# Antibody Fv edits against an NYN domain-containing protein

The target is an NYN domain-containing protein from Actinomycetes, possibly a single domain of it.

Target sequence (residues cited without a prefix): MTTYLLIDGENIDATLGMSVLGRRPNPDERPRWDRVLGFPEEAWGVSARGLFFLNASSGQMPMSFVQALLAMNFHPIPLASDGDEKVVDVGIQRTLEAIGEQQDGDVLLASHDGDFVPQVEALLQQGRRVGVLCFREFLSAQLAELDGIEIYDLESDVQAFNTALPRVKIIPLYQFDPTKYL

Starting Fv (heavy chain H: and light chain L:, each numbered sequentially): VH: EVQLVESGGGLVQPGGSLRLSCVASGLKLRFSAMSWVRQAPGKGLEWVSAISNGGTKLYYSDSVKGRFTISRDSSMNTLYLQMDSLRVEDTAVYFCARNTPLRSKDTGRYGYALVYWGQGTLVTVSS VL: QSVVTQPPSVSAAPGQKVTISCSGGSFNLGGYSVSWYQQLPGTAPKLLIYDGSNRLSGIPDRFSGSKSGTSATLDITGLQTGDEADYYCGTSKYTGVITVFGGGTKLTVL

A model of the two together, with the target as the first chain:
């Protein structure tokens, strides 16, 4: 029995930069990927095989980052294509499908992208445990509504950041305290 | 050791309100799906409400929908059930329980089951 | 929404075997996880069996379960007076958190 942690690194970084910060993230504002790799032990009581997907279509690899991933015991997966296809999305989709063809396998997916709905839904329908690590307010609604999916916030649940992020989070009505705004 | 301790039960008139609390220790509610289950005197178990692991999905039985609200405070590790517009038929012992994903040894499939239970708190709705 | 039924009571002598059924009638239980709970008098329910046949750690092997088609069963062998309790089946979709309980079965050990 293996638990897979699949990291859509470009999606997470783009969401952090464009949607959370409104600018390119500084290095100290990026996730502590060691904490992300340790999260399956904290939440699910299991070690995970960490697969970190990288877009290498430019032909260049950020070797200091790759070496950091290796030192953390992630498996970097640099993907390249000659075409316009989203190589990381396709790589993750194929990986989810391959896990679904195995006898067992559970998944934690770090991404916001609704393109994974068909594969995630199939895994859930097979009785696999599937969770998503994300900034909750930017998660695809179609992923969020899947029956049985578990959703973990990268900041509040995973605690992946050393710096407080400038987020405007949705307040469930039952938690709303209007005196905090007066 | 995992413990769930309910409180907030008592005697209330029809149409009244109560808020039940369930304080957890030995587990983190922010990672847990949780349920309320009730048992009327001399009757069987009836599932009432659940909240998902991420707290984004709330579920209610038809008998309580619109009157009861499940919620949690992860910082206090506490689950709540707000019960409004109470009726005599809501009289029961109310248990909180953790929906634990358990993997089948034979098939590898997960199914939820209620592994950890509190001892219950009695709600009596009477004039 | 599934509806399952249990016999209201069963009885047997110490040392004997009982079988408690949890029936969906014509409803197939294949898409559902079926669990069994014991409730001793004055106590909270206790999970015995999950997903049809899986015994929770610490539960004696004289408790066993099965699921086939439209029904599930709990077998208790080597009955002891301490087994006298109410027994509930609970069903849920494999990925779901909604639990539908049977009406319960009172076991009397004579």
């Amino acid at each position: 029995m293996t638990t897979y942690l699949l990291i859509d690194g470009e999606n997470i970084d783009a969401t952090l930069g464009m949607s959370v910060l409104g600018r390119r993230p500084n290095p100290d504002e990026r996730p502590r990927w060691d904490r992300v790799l340790g999260f399956p032990e904290e939440a699910w009581g299991v070690s995970a095989r960490g697969l970190f997907f990288l877009n290498a279509s430019s032909g260049q690899m950020p070797m200091s980052f790759v070496q950091a991933l290796l030192a953390m015991n992630f498996h970097p997966i640099p993907l390249a294509s000659d075409g316009d296809e989203k190589v990381v999305d396709v790589g993750i989709q194929r990986t989810l499908e391959a896990i679904g063809e195995q006898q067992d396998g559970d998944v934690l997916l770090a991404s916001h992208d609704g393109d994974f709905v068909p594969q995630v839904e199939a895994l859930l329908q097979q009785g696999r445990r599937v969770g998503v690590l994300c900034f909750r307010e930017f998660l695809s609604a179609q992923l969020a509504e899947l029956d049985g999916i578990e959703i973990y916030d990268l900041e509040s649940d995973v605690q992946a950041f050393n710096t407080a992020l400038p987020r405007v989070k949705i307040i469930p009505l039952y938690q709303f305290d209007p005196t905090k705004y007066l | 050791e995992v413990q769930l301790v309910e409180s907030g039960g008592g005697l209330v008139q029809p149409g009244g309100s109560l808020r039940l609390s369930c304080v957890a220790s030995g587990l983190k509610l922010r990672f847990s799906a949780m349920s309320w289950v009730r048992q009327a005197p001399g009757k069987g178990l009836e599932w009432v409400s659940a909240i998902s692991n991420g707290g984004t999905k709330l579920y209610y039985s038809d008998s309580v929908k619109g009157r009861f609200t499940i919620s949690r405070d992860s910082s206090m590790n506490t689950l709540y059930l707000q019960m409004d517009s109470l009726r005599v038929e809501d009289t029961a012992v109310y248990f909180c329980a953790r929906n634990t994903p358990l993997r089948s040894k034979d098939t590898g499939r997960y199914g939820y089951a209620l592994v950890y239970w509190g001892q219950g708190t009695l709600v009596t709705v009477s004039s | 929404q599934s509806v399952v039924t249990q016999p209201p009571s069963v009885s047997a002598a110490p040392g004997q075997k009982v079988t408690i059924s949890c029936s969906g009638g014509s409803f197939n239980l294949g898409g559902y996880s079926v669990s069994w709970y014991q409730q001793l008098p004055g106590t909270a329910p206790k999970l015995l069996i999950y997903d049809g046949s899986n015994r929770l750690s610490g539960i004696p092997d004289r408790f066993s379960g099965s699921k086939s088609g439209t029904s599930a069963t709990l077998d208790i062998t080597g009955l002891q007076t301490g087994d006298e309790a109410d027994y509930y089946c609970g069903t849920s979709k494999y990925t779901g958190v909604i639990t539908v309980f049977g009406g319960g079965t009172k076991l009397t050990v004579l």

All structures and changes in binding described here are computational predictions, and none has been confirmed by measurement.

1. The first mutant carries H:Thr56Ser in CDR-H2, where the threonine only grazes the target's Arg136 and Ile151. Once this edit is introduced, the Fv is predicted to bind more tightly than the starting design. Serine keeps the hydroxyl, gives up a methyl group and grazes the same residues, so the contacts do not explain the gain. This mutant becomes the reference, the best design so far and the one on which further edits are made.

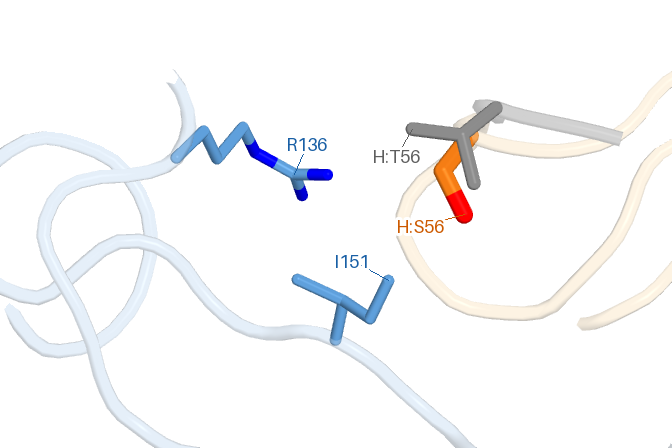
H:Thr56Ser near Arg136 and Ile151, with the old side chain in gray, the new one in orange and the target's residues in blue. Dashes in these pictures mark polar contacts in a single prediction; only those that persist from model to model count as bonds in the text.

2. H:Ser56Leu puts a larger, nonpolar side chain in place of the serine that brushes Arg136 and Ile151. The variant is predicted to bind the target about as well as the reference. Leucine rests against Arg136 and reaches Pro172, so there appears to be room for it, but the added contact brings no net benefit. Serine stays.

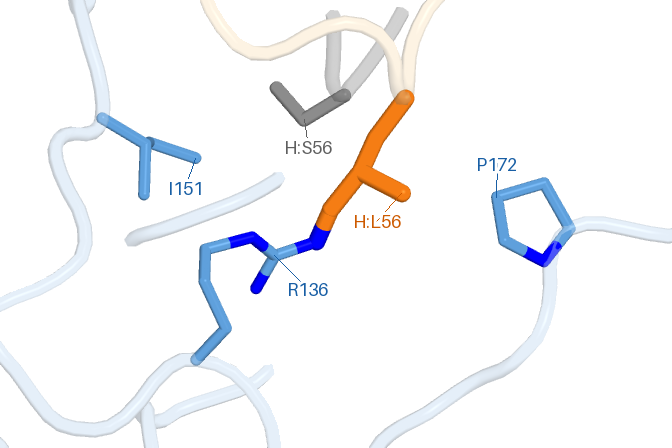
H:Ser56Leu with the target's Arg136, Ile151 and Pro172.

3. H:Phe31Tyr adds a hydroxyl to a CDR-H1 ring that lies against Tyr152 and the helical residues Phe39, Glu42 and Ala43. In the model, binding drops sharply. The mutant cannot be placed reliably on the target, so its contacts are unknown. One possibility is that this largely nonpolar site offers the hydroxyl neither space nor a partner. Phenylalanine is retained.

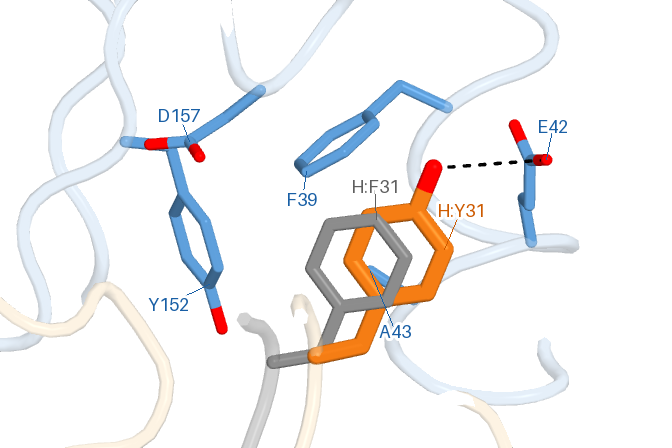
H:Phe31Tyr with the target's Phe39, Glu42, Ala43, Tyr152 and Asp157.

4. H:Tyr110Phe removes a hydroxyl in CDR-H3. The tyrosine hydrogen-bonds to Asp106, lies against it and Arg129, and forms a backbone-to-backbone hydrogen bond with Gly127. The computed result is a large gain in binding over the reference. Phenylalanine keeps the Gly127 bond and the Arg129 contact, while Asp106 now forms a salt bridge with H:Arg103. H:Arg30 gains hydrogen bonds to the backbone of Ser156 and Asp157, whereas the H:Lys28 salt bridge to Glu42 is lost, along with contacts from H:Ser71 to Tyr174 and from H:Pro101 to Arg129. Removing the hydroxyl plausibly frees Asp106 for a better, charged partner. The mutant becomes the reference.

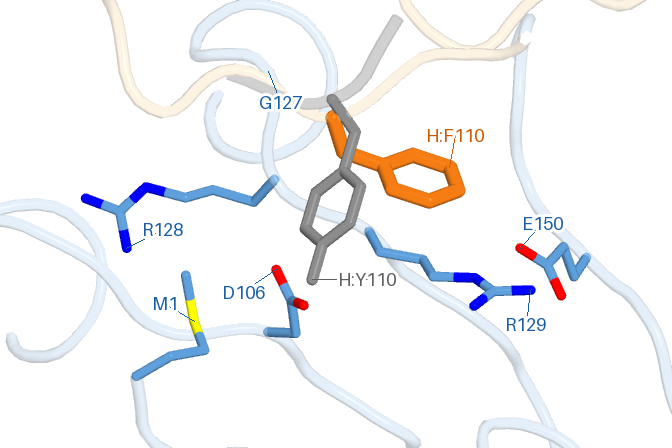
H:Tyr110Phe with the target's Asp106, Gly127, Arg128 and Arg129.

5. H:Asn53Pro replaces a CDR-H2 asparagine that sits against Glu150 in a target strand. With this edit, the Fv is expected to be neither a tighter nor a weaker binder. Proline makes the same contact, which suggests that the asparagine's amide is dispensable and that the loop tolerates a more rigid backbone. The reference is unchanged.

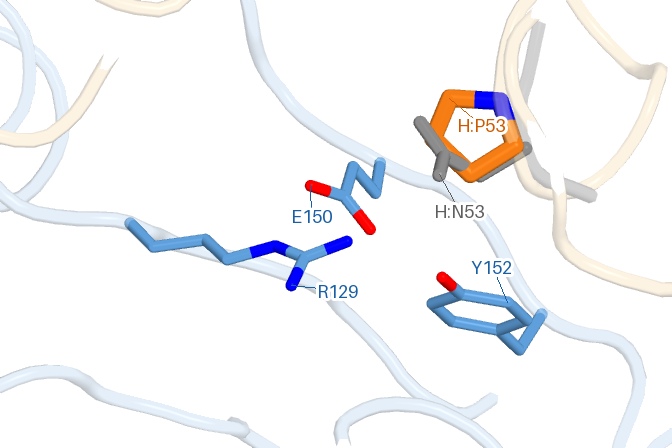
H:Asn53Pro with the target's Arg129, Glu150 and Tyr152.

6. H:Arg109Leu shortens and neutralizes a CDR-H3 side chain that lies against Gly127 in a target loop. The variant is predicted to bind the target worse. Leucine only skims Gln126 and Gly127, and H:Phe31 loses a contact with Asp157. The shorter, branched side chain probably covers this loop less well. Arginine stays.

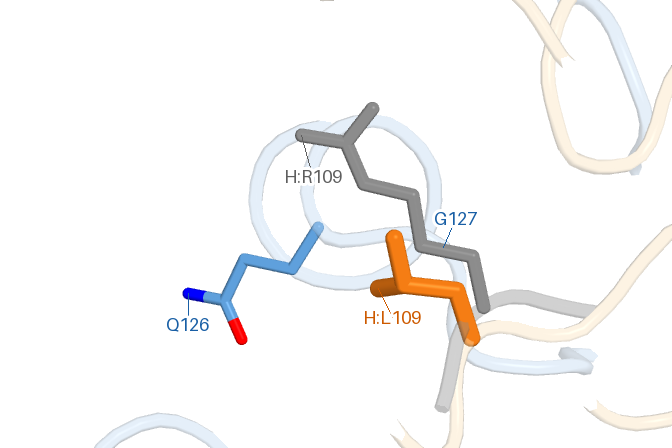
H:Arg109Leu beside the target's Gln126 and Gly127.

7. This mutant combines H:Asn53Pro with L:Gly96Thr in CDR-L3. The asparagine touches Glu150, and the glycine has no consistent contact with the target. Modelled binding rises. Proline again sits against Glu150, the threonine meets Asp147, and H:Gly54 loses its backbone hydrogen bond to Arg136. Because the proline alone made no clear difference, the new threonine contact is the likelier source of the gain, although the edits may depend on each other. Both are carried into the new reference.

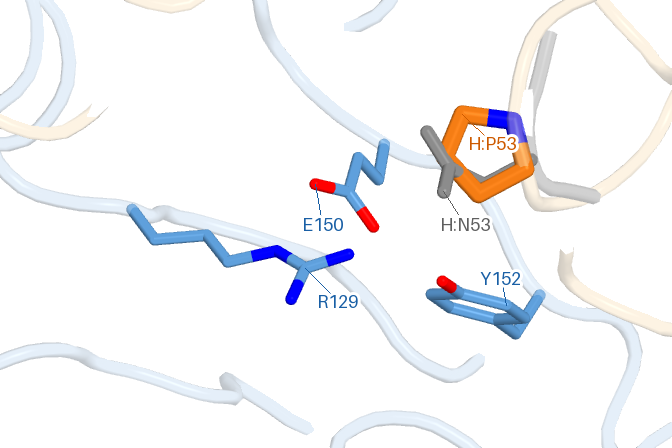
H:Asn53Pro, one edit of the pair, with the target's Arg129, Glu150 and Tyr152.

8. H:Phe110Trp enlarges the ring that lies against Arg129, at the residue whose backbone bonds to Gly127. The predicted result is a large loss of binding relative to the reference. Tryptophan keeps those contacts, adds Arg128, and both touches and hydrogen-bonds to Asp106. Some earlier contacts return, including the H:Lys28 salt bridge, but H:Arg103 loses its bridge to Asp106, and the hydrogen bonds from H:Arg30 to Asp157 and from H:Tyr112 to Glu150 disappear. Tyrosine and tryptophan thus share a pattern: a hydrogen-bond donor on this ring seems to compete with H:Arg103 for the aspartate. Phenylalanine is kept.

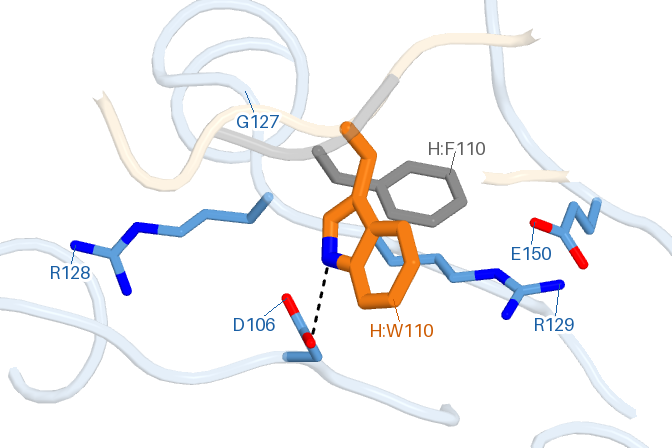
H:Phe110Trp with the target's Asp106, Gly127, Arg128 and Arg129.

9. H:Phe31Ile and H:Tyr112Ile replace two aromatic residues together. The phenylalanine contacts Phe39, Glu42, Ala43, Tyr152 and Asp157, and the CDR-H3 tyrosine hydrogen-bonds to Glu150. Once both edits are introduced, the Fv is predicted to be a much weaker binder. H:Ile31 retains the old neighbors except Asp157, while H:Ile112 has no lasting contact. H:Lys28 and H:Arg30 gain contacts, but the L:Lys93 salt bridge to Asp147 is lost, and H:Arg109 and L:Thr95 leave Gly127. Poorer filling at H:31 and the missing hydrogen bond could each contribute, and this mutant cannot separate them. Neither edit is kept.

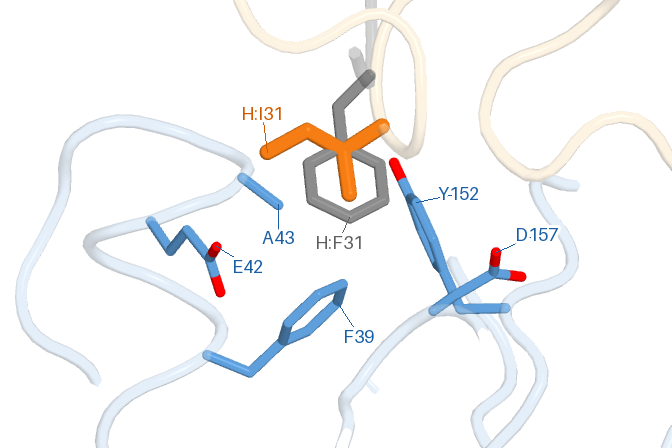
H:Phe31Ile, one edit of the pair, with the target's Phe39, Glu42, Ala43, Tyr152 and Asp157.

10. H:Gly108Val adds a side chain to a CDR-H3 residue that makes only glancing contact with Gly127. The variant is expected to bind the target about as well as the reference. Valine reaches Gln103 and Asp104, but a nonpolar group probably gains little from such polar neighbors. Glycine remains.

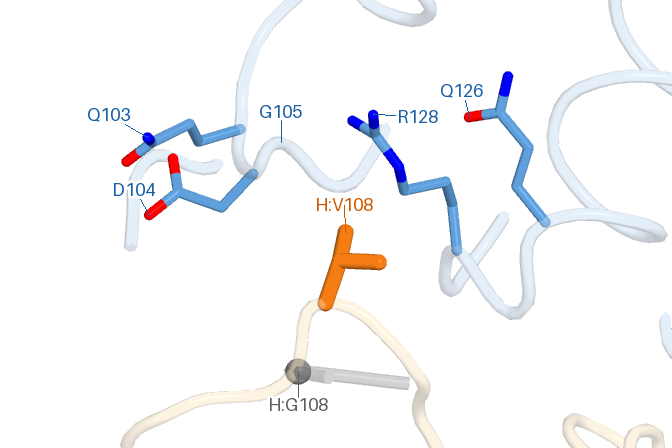
H:Gly108Val with the target's Gln103, Asp104, Gly105, Gln126 and Arg128.

11. H:Arg103Tyr replaces the CDR-H3 arginine that touches Met1 and forms the salt bridge with Asp106. Binding falls steeply, according to the model. No dependable bound arrangement emerges, so new contacts cannot be assigned. A neutral ring cannot reproduce the charge pair, and the result fits the importance inferred for that bridge from the edits at H:110. Arginine is retained.

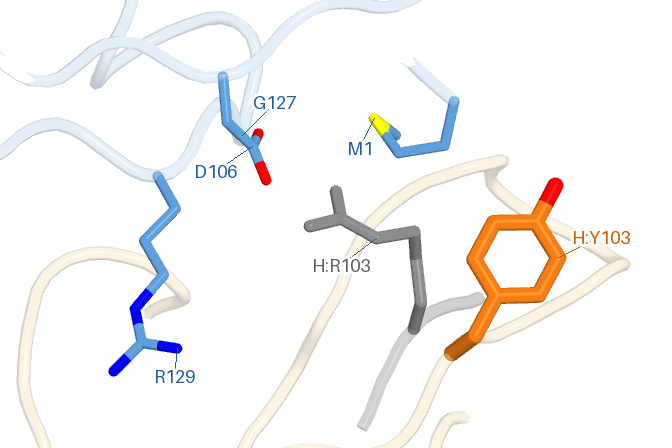
H:Arg103Tyr, laid onto the earlier design's pose, with the target's Met1, Asp106, Gly127 and Arg129.

12. H:Tyr112Val changes only the tyrosine that hydrogen-bonds to Glu150. The computed result is a loss of binding relative to the reference. Valine, like isoleucine before it, makes no sustained contact with the target. Elsewhere, H:Pro53 gains Tyr152, H:Arg109 bonds to the backbone of Gln125, L:Thr95 shifts from Gly127 to Asp147, and H:Phe31 loses Asp157. Reaching Glu150 appears to need a long side chain with a hydrogen-bond donor. Tyrosine stays.

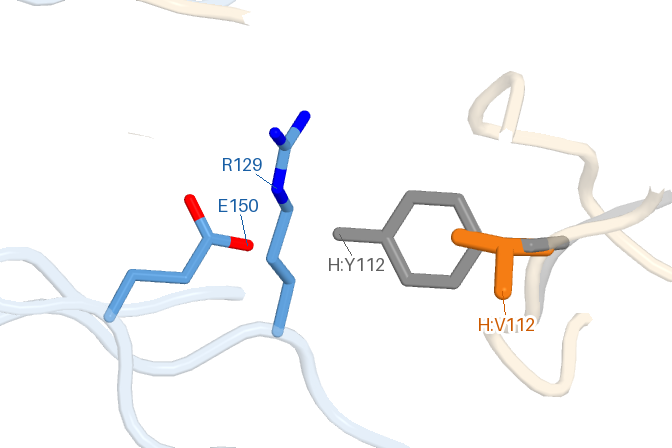
H:Tyr112Val with the target's Arg129 and Glu150.

13. H:Phe31Leu is paired with H:Gly54Pro in CDR-H2. The phenylalanine occupies its site among Phe39, Glu42, Ala43, Tyr152 and Asp157, while the glycine lightly touches Arg136, Ile151, Tyr152 and Asp157. With both edits, the Fv becomes a weaker binder in the prediction. Leucine misses Asp157, as isoleucine did. Proline settles against Ile151, Tyr152 and Asp157, and H:Ser56 now contacts Ile151 and bonds to its backbone. These additions may fail to offset the lost ring, or a proline directly after H:Pro53 may strain the loop. Neither edit is carried forward.

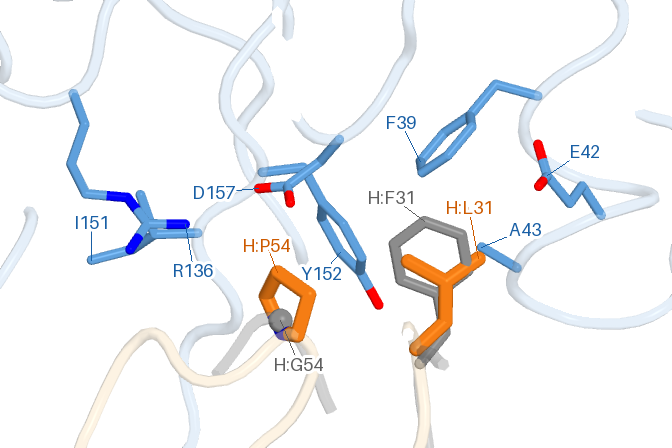
H:Phe31Leu and H:Gly54Pro with the target's Phe39, Glu42, Ala43, Arg136, Ile151, Tyr152 and Asp157.

14. H:Lys57Val and H:Arg109Ser each remove a long, positive side chain. The CDR-H2 lysine hydrogen-bonds to the backbone of Ala144 and Leu146, and the arginine lies along Gln126 and Gly127. The variant is predicted to bind the target worse. Valine loses those bonds and only brushes Ile151, while serine retains just a faint contact with Gln126 and Gly127. Lysine's amino group suits the carbonyls exposed where a helix ends, and valine offers no substitute, but either edit could account for the decline. The reference stands.

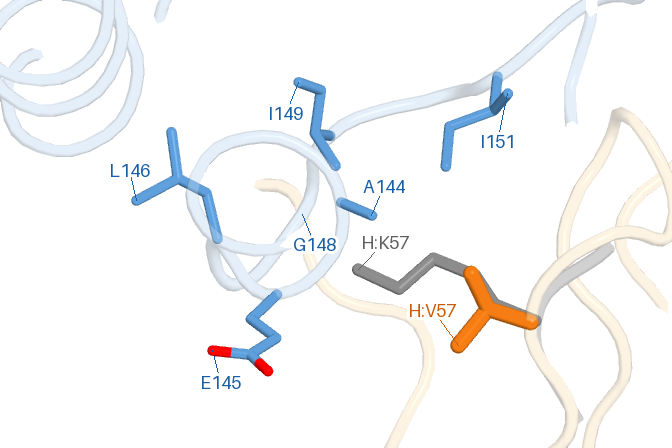
H:Lys57Val, one edit of the pair, with the target's Ala144, Glu145, Leu146 and Ile151.

15. L:Thr95Met lengthens a CDR-L3 side chain that sits against Leu124 and Gly127. Modelled binding drops. Methionine keeps Gly127 but loses Leu124, and the neighboring L:Thr96 loses Asp147, although H:Arg109 gains a bond to the backbone of Gln125. The compact threonine probably fits better and helps keep its neighbor in place, and it is retained.

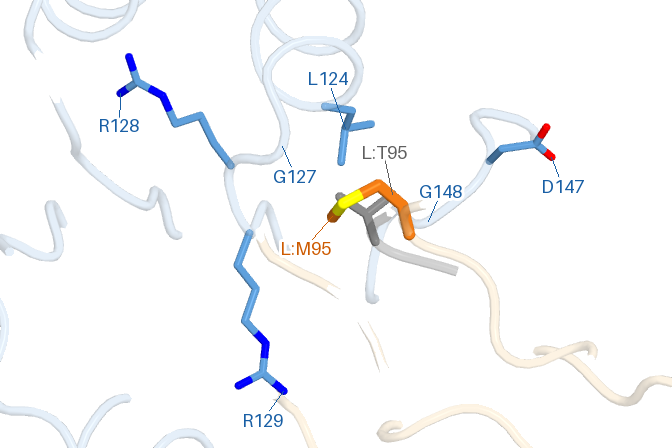
L:Thr95Met with the target's Leu124, Gly127 and Asp147.

16. H:Arg109Tyr substitutes an aromatic ring for the arginine lying along Gln126 and Gly127. The predicted result for binding is parity with the reference. Tyrosine covers the same residues, which leucine and serine only skimmed. Reach and a flat surface therefore seem to matter more here than positive charge. The reference keeps its arginine.

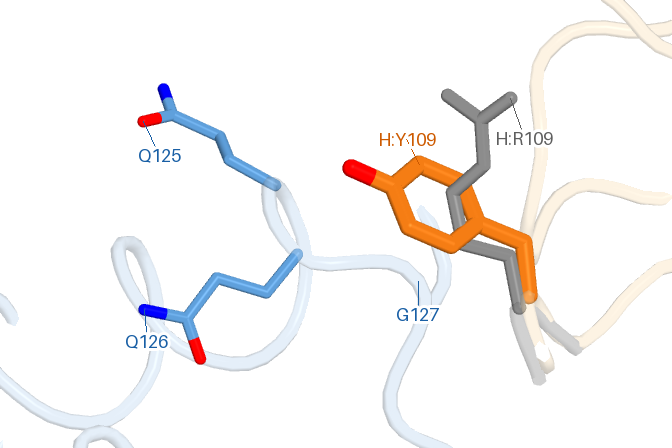
H:Arg109Tyr with the target's Gln125, Gln126 and Gly127.

The best design overall is mutant 7, which carries H:Asn53Pro, H:Thr56Ser, H:Tyr110Phe and L:Gly96Thr. It is predicted to bind far better than the starting Fv, and its interface is modelled with confidence.

Final Fv: VH: EVQLVESGGGLVQPGGSLRLSCVASGLKLRFSAMSWVRQAPGKGLEWVSAISPGGSKLYYSDSVKGRFTISRDSSMNTLYLQMDSLRVEDTAVYFCARNTPLRSKDTGRFGYALVYWGQGTLVTVSS VL: QSVVTQPPSVSAAPGQKVTISCSGGSFNLGGYSVSWYQQLPGTAPKLLIYDGSNRLSGIPDRFSGSKSGTSATLDITGLQTGDEADYYCGTSKYTTVITVFGGGTKLTVL

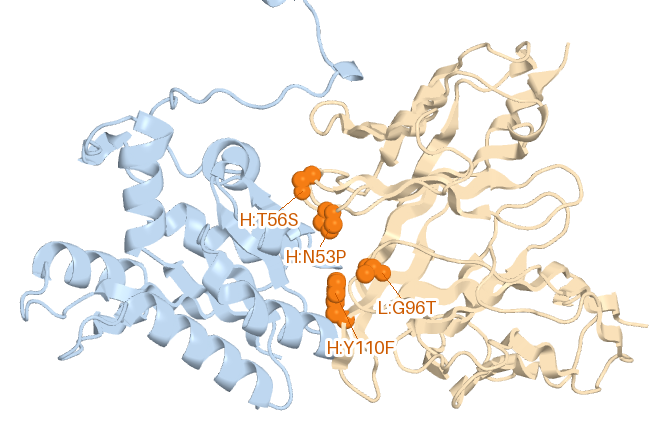
The whole final complex, with the target in pale blue, the binder in pale orange and the side chains that differ from the start as orange spheres.

The predictions favor a binder that meets Asp106 with arginine at H:103 and places phenylalanine at H:110, against Arg129 and backbone-bonded to Gly127. They also favor phenylalanine at H:31 for the site around Phe39, Ala43 and Tyr152, tyrosine at H:112 to reach Glu150, and a long or flat side chain at H:109 over Gln126 and Gly127. In the light chain, compact threonines at L:95 and L:96 suit Leu124, Gly127 and Asp147. H:Lys57 at the backbone of Ala144 and Leu146, H:Arg30 at Glu42 and L:Lys93 at Asp147 supply further polar contacts, though none was edited alone. H:53 and H:108 tolerate the substitutions tried, and at H:56 serine is preferred to threonine, with leucine about equal to serine.

The predictions disfavor a ring at H:110 that can hydrogen-bond to Asp106, tyrosine at H:31 or H:103, short aliphatic side chains at H:109 or H:112, and methionine at L:95. Aliphatic replacements at H:31 also fare poorly, though only paired edits tested them. On this target, an added contact appears to help only if it leaves the key existing pairings intact.